The starting design is an antibody Fv that sits against a largely helical face of the bacterial ribonuclease VapC.

Target: MAVLLDTNVVSELLRPSPNPTVERWVAGHEAADLCFSAVGEAELRYGVALLPAGRRRDALAGAVEAILREDFEDRLLPFDSRAAREYANIAASRRIAGRPVAPGNCQIAAIARSRGLTVATRNVRDFADMEIELVDPWAKP

Starting design: VH: QVQLVQSGAEVKKPGASVKVSCKASGYTATTRNLHWVRQAPGQGLEWMGYINFYDGDPKYNEKFKGKATMTSDTSASTAYMELSSLRSDDTAVYYCARTGILSKPFKYWGQGTTVTVSS VL: DIVMTQSPSTLSASVGDRVTITCKASQSVNNKLAWYQQKPGKAPKLLISDASNLESGVPSRFSGSGSGTEFTLTISSLQPDDFATYFCQQYYDDPITFGQGTKLEIK

Predicted structure:
């Protein structure tokens, strides 16, 4: 089953020395089964933009371009109208339950639900009760 | 896009050393490990190791420890491999290569540098 | 070290033939196997990753299959441009190792 990577998973892979458990989890999948989102792209690019100018910012900017263009090319999923429909249902349900969800997480969940994707994230609790399958790449096998 | 351009062919005598360079260009040039692979004439490919281009930490195939020294110059976007105490069986084409981030195999290769060791 | 053994070492075939090259690993490498094409005087070119994933720009006549210890590269209808040496490579465990190569000669 194809998996939508939350921003924290991709951020980990972009570190100079990523967590070995996450690397092994990624290696256990075919690259074609790993997707990312335009929402996650926005979060990555925003994080780069917040860094002071310098070598660290330039290195991270380069790493972000690499993974988006070299690894996710055709698997960078948009927040489209079908996702927007799912977003409304998720956000409303969570608000009614007194457990509002951050817009970014809700958008990622909505993309995943509109396409029947599992979400890979470190923060599984952020996606609880959204009728999506979840996996934590940091969890031991 | 990403290009790896290597230094030119070298002819050396036994006992000498040689330093091969690999200049990376493109927006991802310095963010990943740069690998070195050799190919003796008419032979297969051997992985020699890599250097982490950004922090300068090398990892060697045990077979080439003491023979190869891998370094980098991030400001020049260039990696180096020095071969010491050259012997005739060090005659080979030496490639630099880089993987994709999702653990893909070597997608990008330099054009190769021929090192010939002869009396 | 994981030893990769290719067969045959040399293969002669005619344009239009279906050819198959086999790669055996000395222990399981799961699906972490790549195939490369190398023409004389050129660097290797990546054809297939993760045993079966065709790289962008590679003709659809190339396909890969297998998992664990046995893998195949298939060219469904051999073209003149396919004359080359082919290598498998495992990237499951360090050190990275390659097969010895299969030279495909067009007869």

All structures and binding outcomes here are computational predictions, not measurements. Numbering runs sequentially along each chain, and residues without a VH or VL label belong to the target.

VH Y27, T28 and T31 lie along the target helix from A59 to A66. In CDR-H3, VH R98 forms a salt bridge with E70, while VH I101 and L102 hydrogen-bond to D71 through their backbone and rest against hydrophobic residues, including I67 and F72. On a neighbouring stretch, VL K32 and D50 hydrogen-bond to the target backbone. This design is the first reference, and any mutant that improves on the reference replaces it.

The first mutation, VH L102P, changes the leucine that lies against D71 and F72. The mutant is predicted to bind more weakly. It cannot be placed reliably on the target, so its contacts are unknown. Proline lacks an amide hydrogen and restricts the backbone, which probably disrupts the bond to D71.

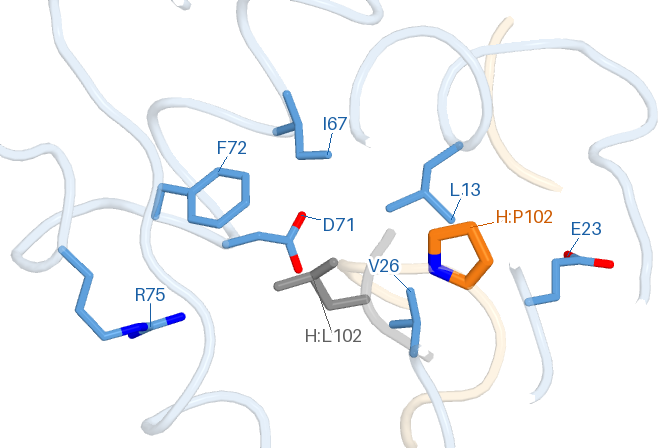
VH L102P is overlaid on the reference pose near I67, D71 and F72, with the old side chain gray, the new one orange and target residues blue. Dashes in these pictures mark polar contacts in a single prediction; the text follows the consensus of the predictions, so the two can differ.

VL N31S shortens a CDR-L1 asparagine that only grazes E30. Predicted binding is improved, and the mutant becomes the reference. Serine hydrogen-bonds to E30, although VL K32 stops packing against A27. The small hydroxyl group may meet the carboxylate more easily than the amide does.

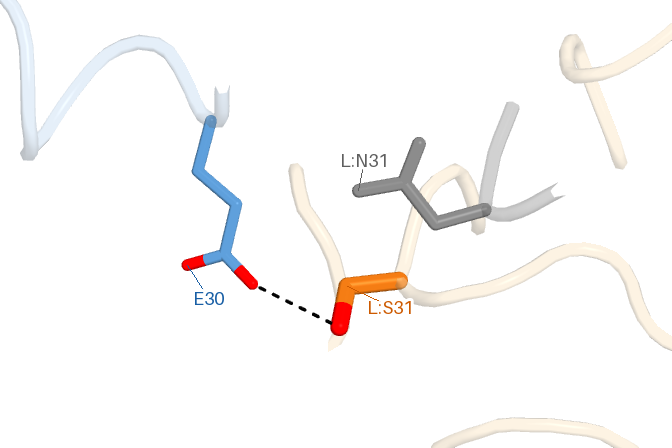
VL N31S is shown beside target E30.

VH Y108R replaces a CDR-H3 tyrosine that rests on E70 and hydrogen-bonds to it. This mutant is predicted to bind more tightly and is carried forward. Arginine forms a salt bridge with E70, so charge attraction is the likely source of the gain.

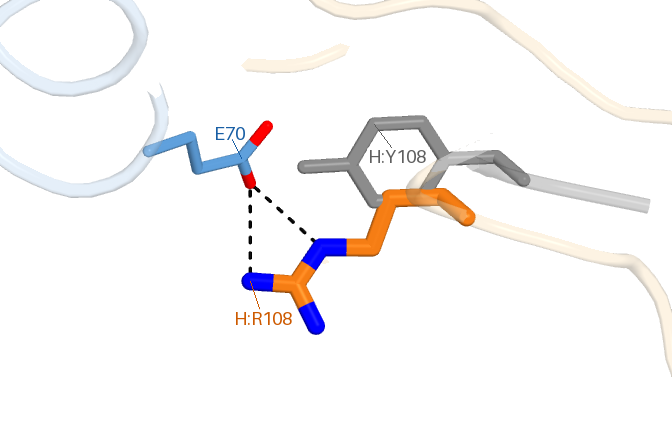
VH Y108R is shown beside target E70.

In the same loop, VH G100R puts a long, charged side chain where glycine scarcely reaches D71. Predicted binding improves, making this the new reference. The arginine packs against E70 and D71, while VH Y27 loses contact with G62 and VH K107 loses its bond to the E70 backbone. Added packing and a positive charge near acidic residues plausibly outweigh those losses.

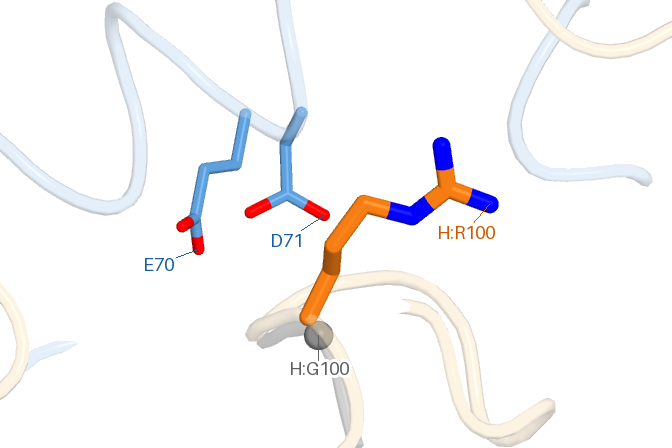
VH G100R is shown with target E70 and D71.

VH P58T alters a CDR-H2 proline with no stable target contact. Predicted binding is essentially unchanged, and the reference keeps proline. Threonine makes no lasting contact either, which probably explains the indifference.

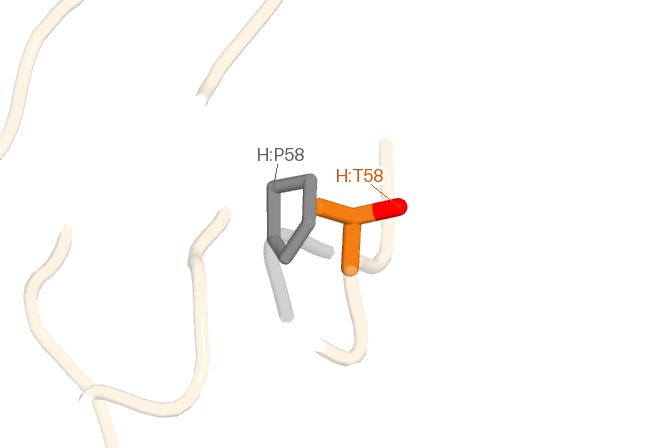
VH P58T is shown with no target residue near enough to draw.

VH R108Y exchanges the arginine that pairs with E70 for the original tyrosine. The mutant is predicted to bind more tightly and takes over as the reference. Tyrosine packs against E70, and VH R100 no longer packs against D71. These contacts alone do not explain the gain, but the surroundings have changed since the earlier comparison. With both VH R98 and R100 now beside E70, another arginine may crowd in too much positive charge. The preferred residue at a position can depend on its neighbours.

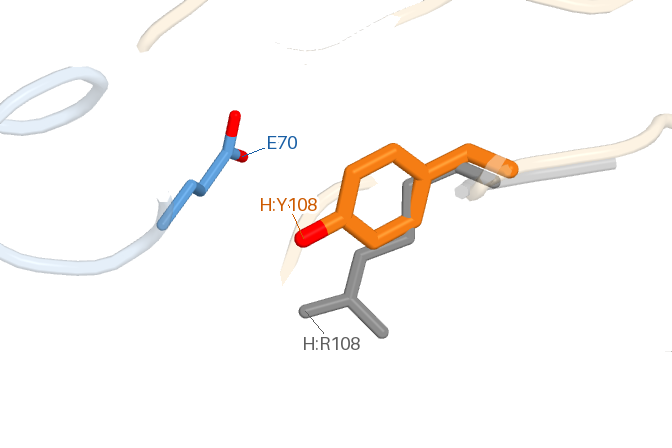
VH R108Y is shown beside target E70.

VH S103N enlarges a CDR-H3 serine that brushes A31 and D71. Predicted binding stays about the same, so serine remains. Asparagine settles against A31, but this extra contact apparently adds little.

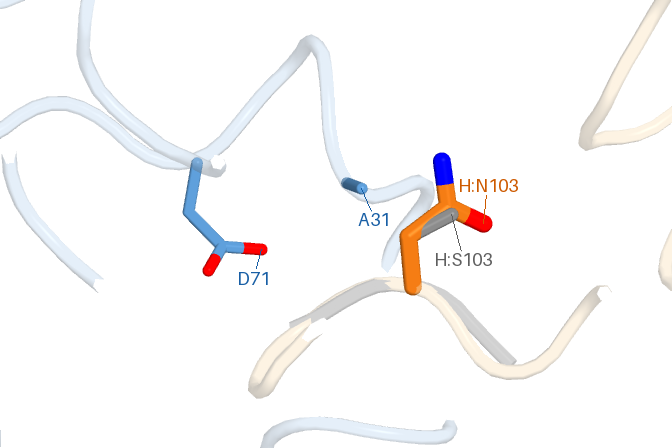
VH S103N is shown with target A31 and D71.

VH Y27F removes the hydroxyl from a CDR-H1 tyrosine that now lies across E65, A66, R69 and E70 and hydrogen-bonds to E70. Predicted binding is reduced, and tyrosine stays. Phenylalanine keeps only the contacts with E65 and R69. The hydroxyl therefore seems both to supply a bond and to hold the ring along the helix.

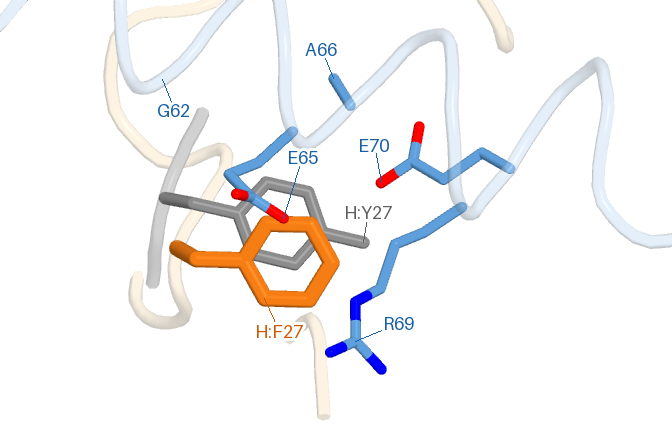
VH Y27F is shown against target E65, A66, R69 and E70.

VL D50H changes a CDR-L2 aspartate that touches E30 and hydrogen-bonds to the A31 backbone. The mutant is predicted to bind more weakly and is set aside. Histidine touches E30 and hydrogen-bonds to it, and VH R32 gains a salt bridge with E23. However, the bond to A31 disappears, as does the one from VL K32 to the H29 backbone. These backbone bonds appear to be worth more than their replacements.

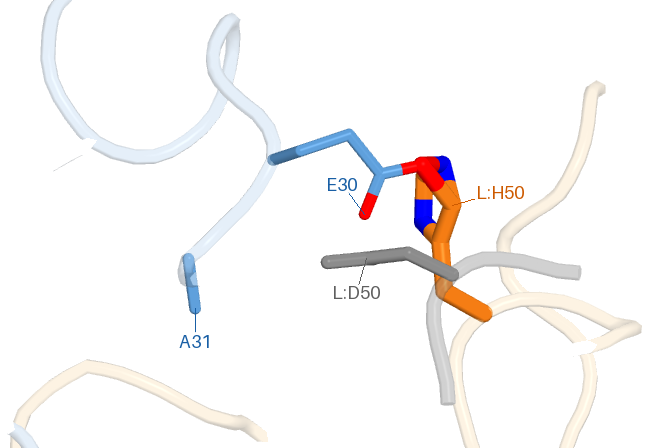
VL D50H is shown with target E30 and A31.

VL S31R replaces the serine introduced earlier, which in the present reference only skims E30. Predicted binding is little changed, and serine is retained. Arginine packs against E30 and forms a salt bridge with it, but E30 now also lies close to the negatively charged VL D50. Attraction and repulsion may roughly cancel.

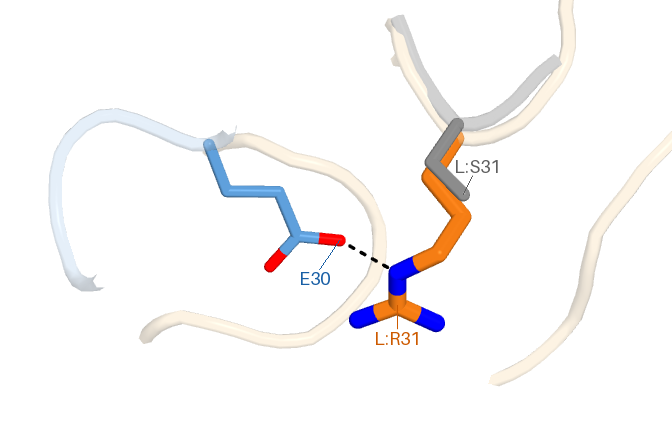
VL S31R is shown beside target E30.

VH R32Y changes a CDR-H1 arginine that bonds to the L13 backbone in the starting design but has no persistent partner in the reference. There is no appreciable change in predicted binding, and the reference stands. Tyrosine also finds no regular partner, suggesting that this position contributes little here.

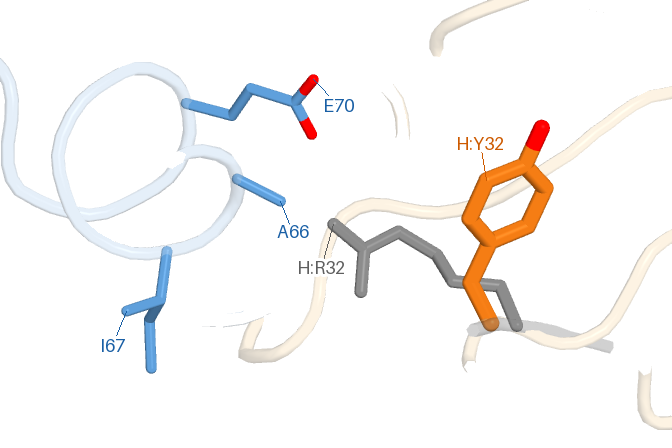
VH R32Y is shown with target A66, I67 and E70.

VL K32T replaces the CDR-L1 lysine that hydrogen-bonds to the backbone of A27 and H29. Weaker binding is predicted, so lysine is kept. Threonine has no stable hold on the target, and VL D50 also loses its bond to A31. Lysine's length is probably needed to reach the backbone carbonyls, and it may help position the aspartate too.

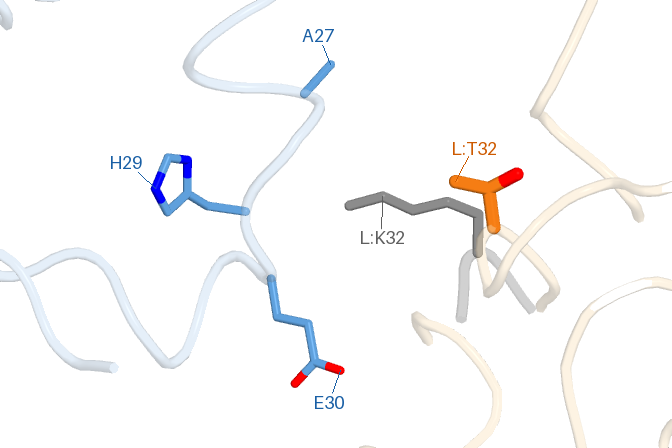
VL K32T is shown with target A27, H29 and E30.

VH L102V trims the leucine that now nestles among L34, I67, D71 and F72. Predicted binding is effectively unchanged, and leucine stays. Valine trades L34 for A31 but preserves the other contacts, including the backbone bond to D71, and the VH S103 backbone gains a bond to D71. Unlike proline, valine is hydrophobic while keeping its amide hydrogen, which may be why it is tolerated.

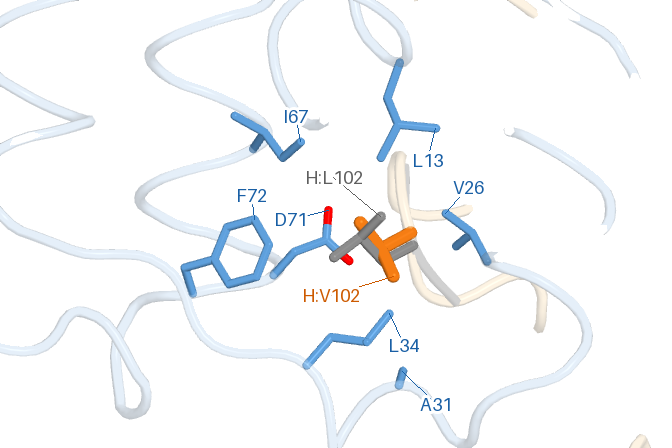
VH L102V is shown among target A31, L34, I67, D71 and F72.

VH Y27L puts an aliphatic side chain in place of the tyrosine that spans the helix from E65 to E70. The mutant is predicted to bind more weakly and is not adopted. Like phenylalanine, leucine touches only E65 and R69, and a new hydrogen bond from VH T28 to E70 evidently does not compensate. Both substitutions suggest that hydrophobic bulk is insufficient without tyrosine's reach and hydroxyl.

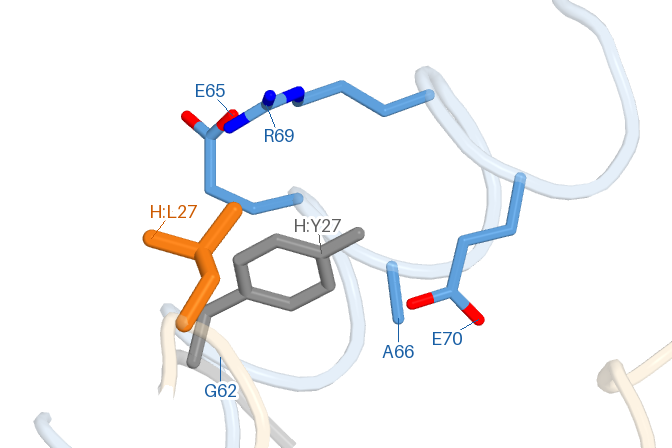
VH Y27L is shown against target E65, A66, R69 and E70.

The best design is the reference obtained with VH R108Y, which differs from the start only by VL N31S and VH G100R. It is predicted to bind far more tightly than the starting design, and its interface is modelled with confidence.

Final design: VH: QVQLVQSGAEVKKPGASVKVSCKASGYTATTRNLHWVRQAPGQGLEWMGYINFYDGDPKYNEKFKGKATMTSDTSASTAYMELSSLRSDDTAVYYCARTRILSKPFKYWGQGTTVTVSS VL: DIVMTQSPSTLSASVGDRVTITCKASQSVNSKLAWYQQKPGKAPKLLISDASNLESGVPSRFSGSGSGTEFTLTISSLQPDDFATYFCQQYYDDPITFGQGTKLEIK

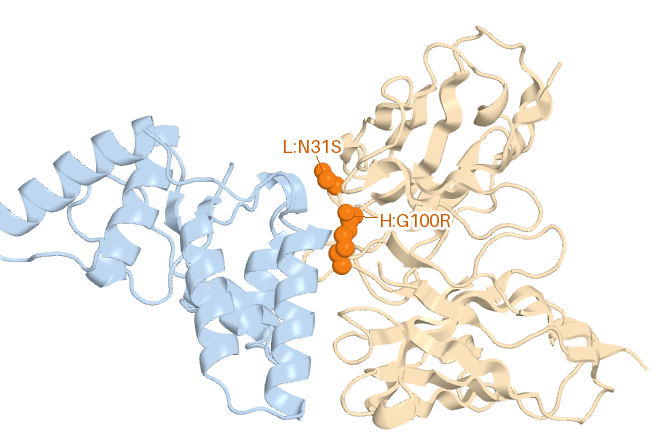
The final complex is shown with the target pale blue, the binder pale orange and the side chains from VL N31S and VH G100R as orange spheres.

The predictions favor a binder that surrounds the target's acidic E70 and D71. Around E70, they favor a salt bridge from VH R98, packing from VH R100 and a hydrogen-bonding tyrosine at VH 27, with tyrosine preferred to arginine at VH 108 once VH R100 is present. VH 101 and 102 are suited to hydrophobic side chains against I67 and a backbone free to bond to D71, with leucine or valine serving at VH 102. Along the stretch from A27 to A31, the favored residues are VL K32 and D50 for their bonds to the target backbone, and serine or arginine at VL 31.

The predictions argue against proline at VH 102, losing the hydroxyl at VH 27, shortening VL K32 and placing histidine at VL 50. They also suggest that a new salt bridge offers little when it brings like charges together.